A lysine on one strand of the target, the bacterial biotin carboxyl carrier protein of acetyl-CoA carboxylase, marks a site where hydrophobic strand residues lie beside charged loops. The binder is a nanobody.

Target sequence: MSAERADGLVAIEAAVTSVFYRRPSPGDPPFVEEGSQVNEDSVVCLLEIMKCFRSVPAAVKGKVVKIVAQNENYVKKGDVLMLIRPEK

Starting nanobody: QVQLVESGGALVQPGGSLRLSCAASGFTSSVYVDSWYRQAPGKEREWVAAILSDSSYTSYEDSVKGRFTISRDDARNTVYLQMNSLKPEDTAVYYCARYDLNPYGSKDYWGQGTQVTVSS

The predicted pose of the binder on its target:
């Protein structure tokens, strides 16, 4: 993702074809919103494969700029889930 | 077919100002990052500035901060680069680029470039 390094953004991509969730469960607040500050280990979403859920960490320290994937929608491997502005 | 077309490059004196335009057509994605790059003779292409499709994020290469401003006009599907306090080292071909965040595959698209020359 060379464009992300040049423009100062990091894309968090789906590691596997799955269903994207913004929140731990329907009644919970989202893990993050646009504008949220995150650390490398901050969980930013869940990906579901055959009723198995995988937490996705931000993997960088920074601020969530844009959430690209839509809650409860199917995402394919390599799809951008969200964009993060990393801290220097 | 998608297209990015730059315009506005010119010869300008040091300390002058110039506004570049990049008209986009044929794109269907609603999320993308538009950038300006530049390439001086004999040098590698370098990133200058970026703006997110909803204008909520902008960023600049250190040497242009405070002098250049990237902006968008959504109605015209056009991105601008306002360049103030121009210096001879800003002389380059300026390219518009779009990182298109299509849900079925992200891709970079490039314009053909517009020449900016800063010289007395």
């Amino acid at each position: 993702m060379s464009a992300e390094r040049a423009d100062g953004l990091v894309a968090i991509e789906a590691a596997v074809t799955s269903v994207f969730y913004r929140r731990p469960s329907p009644g919970d607040p989202p893990f993050v919103e646009e504008g949220s500050q995150v650390n490398e280990d901050s969980v930013v979403c869940l990906l579901e494969i055959m009723k198995c859920f995988r937490s996705v960490p931000a993997a960088v320290k920074g601020k969530v700029v844009k959430i690209v994937a839509q809650n409860e929608n199917y995402v394919k491997k390599g799809d951008v889930l969200m964009l993060i502005r990393p801290e220097k | 077919q998608v297209q990015l077309v730059e315009s506005g490059g010119a010869l300008v004196q040091p300390g002058g100002s110039l506004r570049l335009s990049c008209a986009a057509s044929g794109f269907t994605s609603s999320v993308y990052v538009d950038s300006w790059y530049r390439q001086a003779p004999g040098k590698e292409r370098e990133w200058v500035a970026a703006i997110l499709s909803d204008s909520s994020y902008t960023s600049y290469e250190d040497s242009v901060k405070g002098r250049f401003t990237i902006s968008r006009d959504d109605a015209r599907n056009t991105v601008y680069l306002q360049m103030n306090s121009l210096k001879p080292e800003d002389t380059a071909v300026y390219y518009c680029a779009r990182y298109d965040l299509n849900p079925y595959g992200s891709k970079d698209y490039w314009g053909q470039g517009t020449q900016v020359t800063v010289s007395s």

Every structure and outcome here comes from computation, and none from measurement. Numbering runs sequentially along each chain, not by an antibody scheme. Mutations are always in the binder, and the residues they contact are the target's.

At the start, the binder's Val31, Leu52 and Asp54 gather around that lysine, Lys66, while its framework meets the target's Ala6 and Asp7.

Tyr104 in CDR3 only grazes the target's Asp79. Which way does Tyr104→Gly shift predicted affinity? Upward, and this variant becomes the current lead. The glycine backbone hydrogen bonds to Asp79, probably because a residue without a side chain lets the loop turn closer.

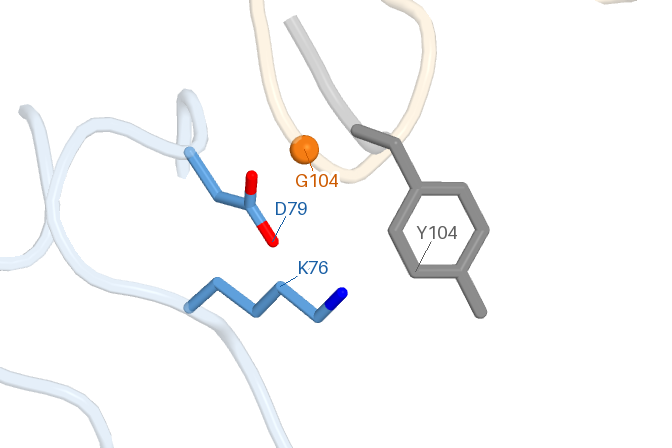
Tyr104→Gly is shown near Lys76 and Asp79, with the old side chain gray, the new residue orange and target residues blue. Throughout, dashed lines are the polar contacts of just the one model drawn; the text counts only contacts that most of the models share.

Tyr57 in CDR2 lies against Leu9, Val65 and Arg85, and hydrogen bonds to the arginine. Is Tyr57→Gln favourable or unfavourable for binding? Strongly unfavourable, the prediction says. No reliable pose emerges, perhaps because glutamine cannot cover these strand residues as a ring does.

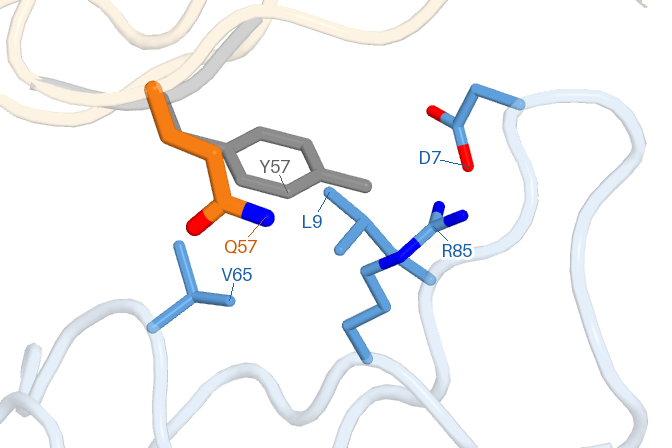
Tyr57→Gln is overlaid on the earlier pose beside the target's Asp7, Leu9, Val65 and Arg85.

Leu52 in CDR2 rests on Lys66. Is binding stronger or weaker with Leu52→Thr? It is predicted to be much weaker, and the binder's placement becomes uncertain. Shorter and more polar, threonine may be a poor partner for the lysine's hydrocarbon stem.

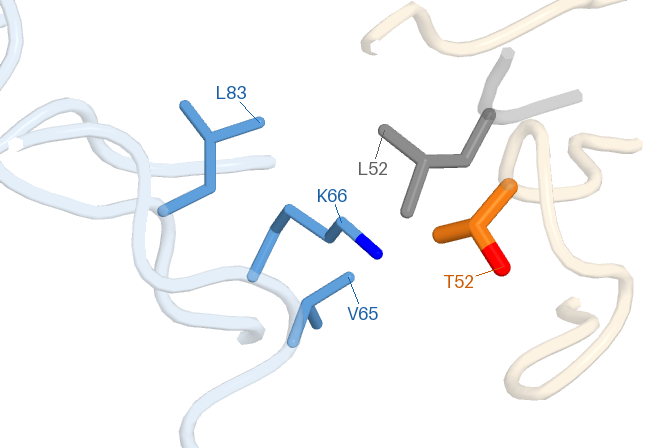
Leu52→Thr is shown with the target's Val65, Lys66 and Leu83.

Gly104 holds Asp79 through its backbone. What does Gly104→Lys do to affinity? It is expected to lower it. Despite the acidic neighbour, lysine finds no lasting contact, which suggests that backbone shape matters more here than charge.

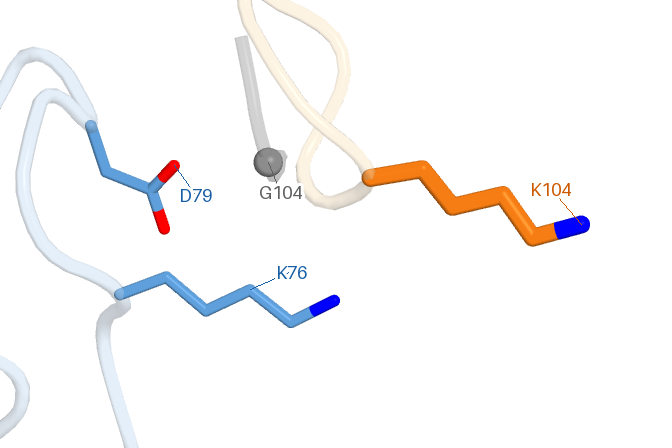
Gly104→Lys is shown with the target's Lys76 and Asp79.

Tyr99 in CDR3 leans on Arg5. Does Tyr99→Ala strengthen the binder's hold? Yes, the modelled hold is stronger, and Ala99 joins Gly104 in the current lead. Alanine hardly reaches Arg5. The binder's Tyr57 gains a hydrogen bond to the target's Asp7 backbone but leaves Val65, while binder residues Val33 and Tyr37 part from Leu9 and Ala6, respectively. Tyrosine may fit awkwardly, though these mixed changes do not clearly explain the gain.

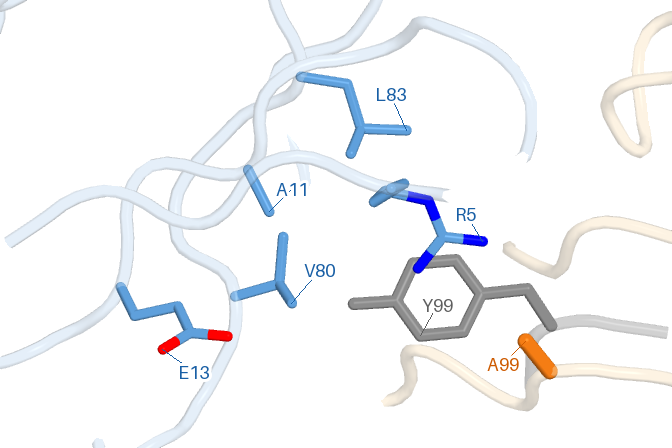
Tyr99→Ala is shown with the target's Arg5, Ala11, Glu13, Val80 and Leu83.

Leu101 in CDR3 sits against Leu83. What does Leu101→His do to the strength of the complex? It greatly weakens the predicted complex. Histidine keeps Leu83 and hydrogen bonds to Asp7, but the binder shifts. It gains contacts along the target loop from Arg5 to Asp7, while its Val31 leaves Lys66 and its Trp47 leaves Ala6 and Asp7. The new polar bonds apparently cannot repay the lost packing.

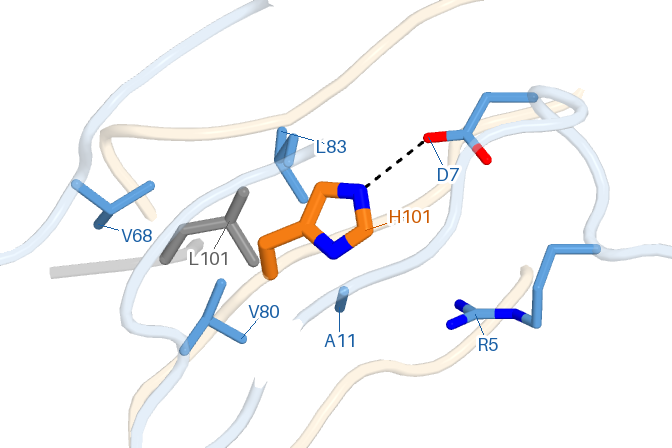
Leu101→His is shown among target residues including Asp7, Val68, Val80 and Leu83.

In the current lead, Leu52 only brushes Val65, Lys66 and Leu83. In which direction does Leu52→Ile move affinity? Downward; computed affinity drops. Isoleucine does settle against Lys66, so the contacts leave the loss unexplained, although branching near the backbone, shared with threonine, may fit badly.

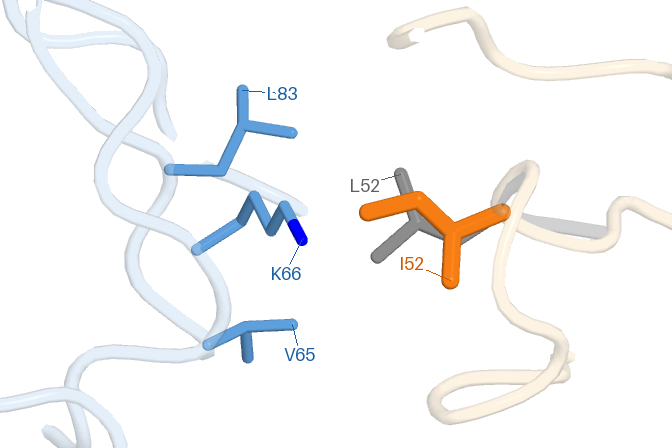
Leu52→Ile is shown with the target's Val65, Lys66 and Leu83.

Gly104 still bonds to Asp79. With Ala99 in place, is the reversal Gly104→Tyr favourable or unfavourable? It is very unfavourable for predicted binding, and no dependable arrangement is found. The ring probably denies the loop the close approach that glycine allows.

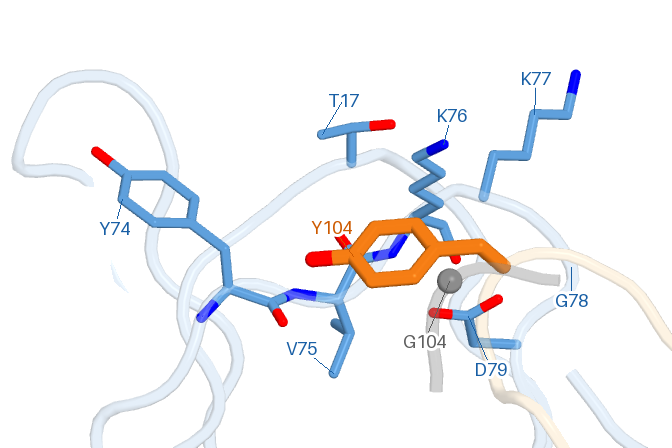
Gly104→Tyr is overlaid on the earlier pose near the target's Thr17 and Tyr74 through Asp79.

Ser106 in CDR3 lightly touches Gly78 and Val80. Does the Ser106→Glu variant bind more strongly or more weakly? Far more weakly, by prediction, with no settled pose. One possible cause is repulsion from the target's nearby Asp79.

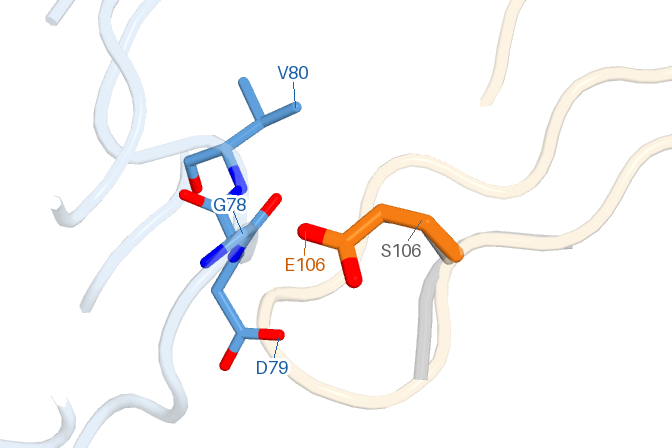
Ser106→Glu is overlaid on the earlier pose beside the target's Gly78, Asp79 and Val80.

Gly105 in CDR3 makes only glancing contact with Asp79. What does Gly105→Ser do to affinity? It sharply lowers the expected affinity, and the complex cannot be modelled with confidence. So faint a contact explains little, but the loop may need a bend that glycine makes easily.

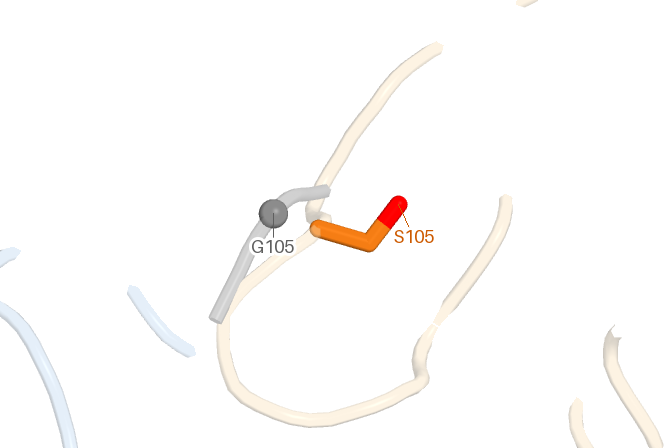
Gly105→Ser is shown with no target residue close enough to draw.

Asp54 in CDR2 forms a salt bridge with Lys66. Does Asp54→Glu tighten the binder's grip? No, the predicted grip is much weaker, and the trial yields no trustworthy pose. The charge is unchanged, so the extra methylene may misplace the carboxylate.

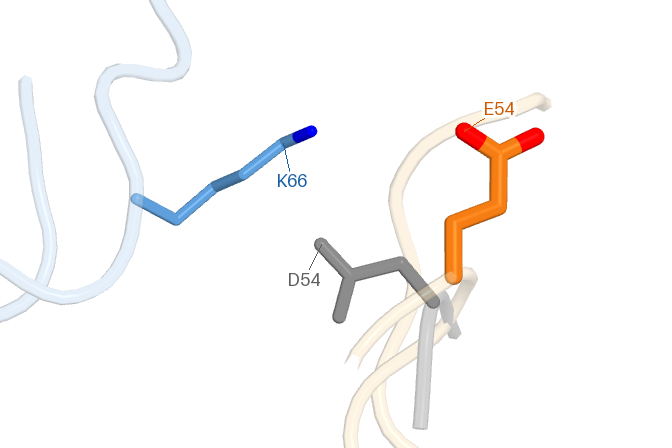
Asp54→Glu is shown with the target's Lys66.

Ala50 in CDR2 nestles against Asp7. How does Ala50→Tyr affect the strength of the complex? It is computed to weaken it severely. The binder finds no convincing position, probably because a large ring cannot fit where a methyl group meets the target loop.

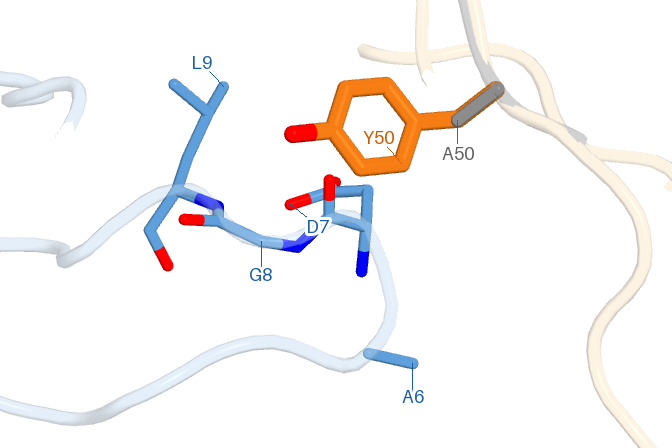
Ala50→Tyr is overlaid on the earlier pose beside the target's Ala6, Asp7, Gly8 and Leu9.

Ser106 skims Gly78 and Val80. Which way does Ser106→Asp, a shorter acid, shift affinity? Steeply downward in the prediction, again without a clear pose. Since both acid lengths fare badly, negative charge is the likelier problem.

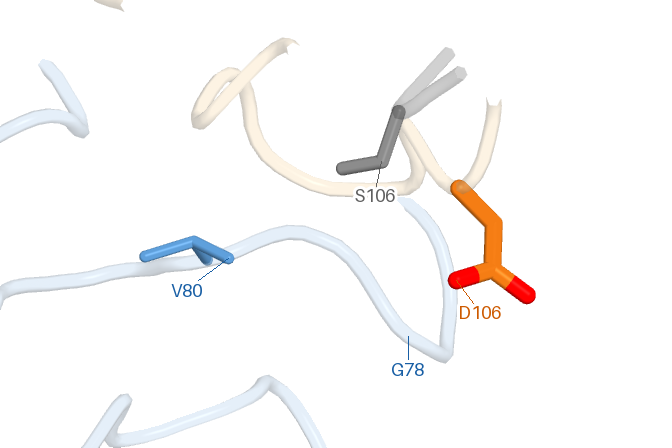
Ser106→Asp is overlaid on the earlier pose beside the target's Gly78 and Val80.

Tyr57 now contacts Asp7, Leu9 and Arg85, and hydrogen bonds to the Asp7 backbone. Is Tyr57→Trp favourable or unfavourable? Unfavourable for modelled binding. Tryptophan covers Asp7, Leu9 and Val65, and the binder's Tyr37 regains Ala6, but the hydrogen bond and the Arg85 contact disappear. Taken with the glutamine trial, this suggests that both ring and hydroxyl matter.

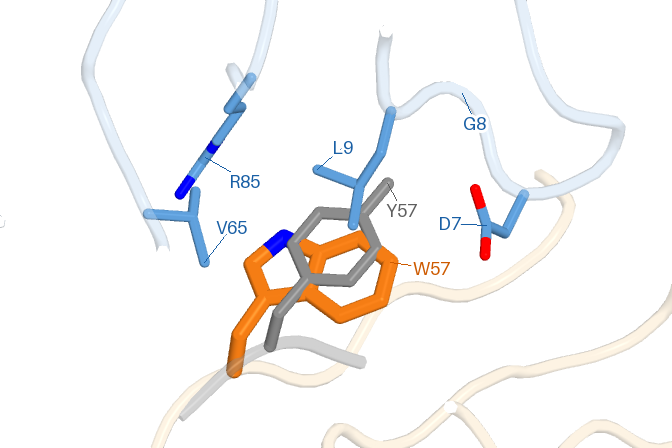
Tyr57→Trp is shown with the target's Asp7, Gly8, Leu9, Val65 and Arg85.

Ala99 scarcely reaches Arg5. Is binding stronger or weaker with Ala99→Trp? Much stronger, by prediction, and the current lead now carries Trp99 with Gly104. Tryptophan spans Arg5, Ala11 and Leu83. The binder's Asp108 also gains a salt bridge with Arg5, and its Tyr57 returns to Val65. The broad indole seems to reach hydrophobic surface that both alanine and tyrosine miss.

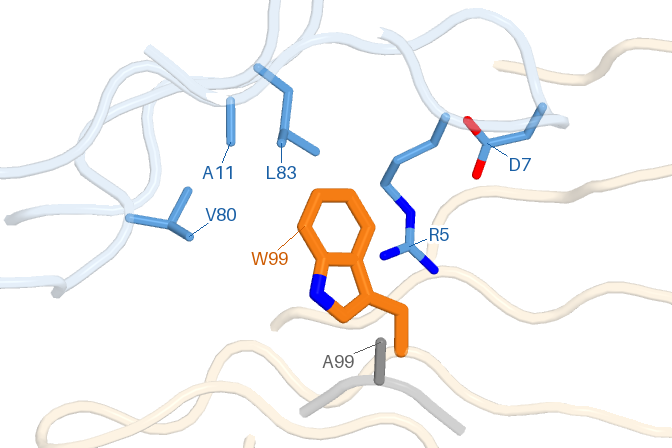
Ala99→Trp is shown with the target's Arg5, Asp7, Ala11, Val80 and Leu83.

Gly104 keeps its backbone bond to Asp79 in this lead. What does Gly104→Ala do to affinity? It lowers the computed affinity. The bond is lost, and alanine merely brushes Lys76. Even a methyl group appears to disturb this turn.

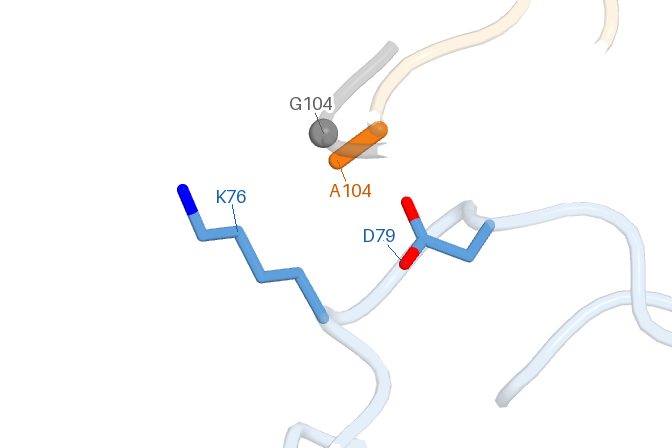
Gly104→Ala is shown with the target's Lys76 and Asp79.

Asp54 remains paired with Lys66. Does Asp54→His strengthen the hold on the target? No, binding is predicted to become far weaker. Histidine has no stable partner, and the binder's Tyr57 and Ser59 lose their hydrogen bonds to the target's Asp7 backbone. The salt bridge may therefore help position the whole of CDR2.

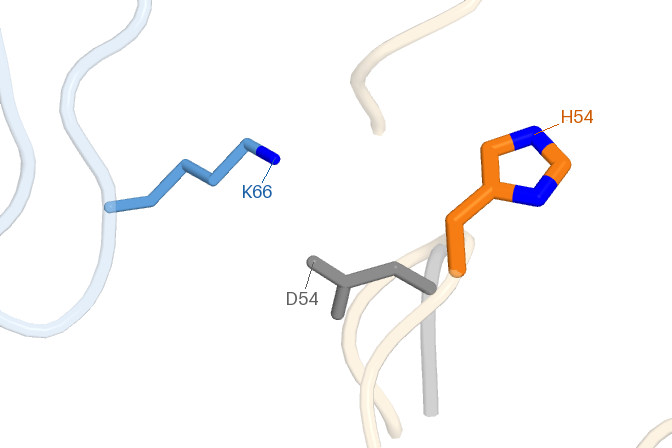
Asp54→His is shown with the target's Lys66.

Trp99 lies across Arg5, Ala11 and Leu83. What does Trp99→Asp do to the strength of the complex? It weakens the modelled complex. Aspartate forms a salt bridge with Arg5, but the binder's Asp108 loses its own. One charge pair seems simply to replace another, at the cost of the indole's packing.

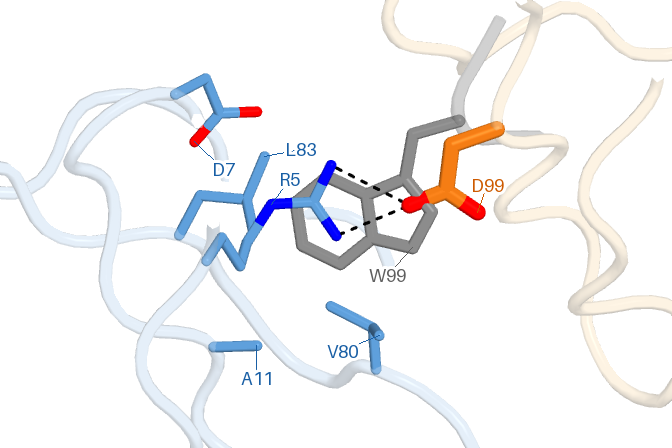
Trp99→Asp is shown with the target's Arg5, Asp7, Ala11, Val80 and Leu83.

The best design in the series differs from the start by Tyr99→Trp and Tyr104→Gly. It ranks far above the starting nanobody, and its interface is predicted with confidence.

Final sequence: QVQLVESGGALVQPGGSLRLSCAASGFTSSVYVDSWYRQAPGKEREWVAAILSDSSYTSYEDSVKGRFTISRDDARNTVYLQMNSLKPEDTAVYYCARWDLNPGGSKDYWGQGTQVTVSS

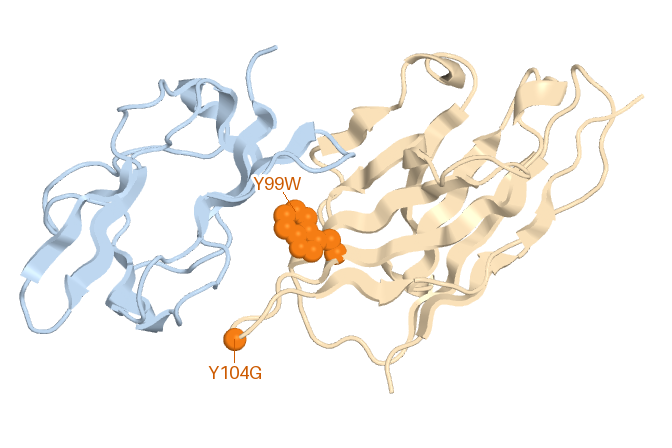
The whole final complex is shown with the target pale blue, the binder pale orange and the side chains that differ from the start as orange spheres.

Against this target, the predictions favour a CDR3 that covers hydrophobic surface, with Trp99 on the target's Arg5, Ala11 and Leu83, and Leu101 on its Val68, Val80 and Leu83. The binder's Asp108 pairs with Arg5. Glycine is preferred at binder position 104, whose backbone bonds to Asp79, and at 105, with a small neutral serine at 106.

In CDR2, they favour a small Ala50, a leucine at 52 and the short acid Asp54 against the target's Lys66, and Tyr57 for both packing and hydrogen bonding. The binder's Val31, Trp47 and Ser59 also contribute contacts, though no trial varies them.

The predictions argue against bulk at binder position 50, branching near the backbone at 52, a longer acid or histidine at 54, glutamine or tryptophan at 57, and histidine at 101. They also disfavour giving up the indole at 99, adding side chains at 104 or 105, and placing negative charge at 106.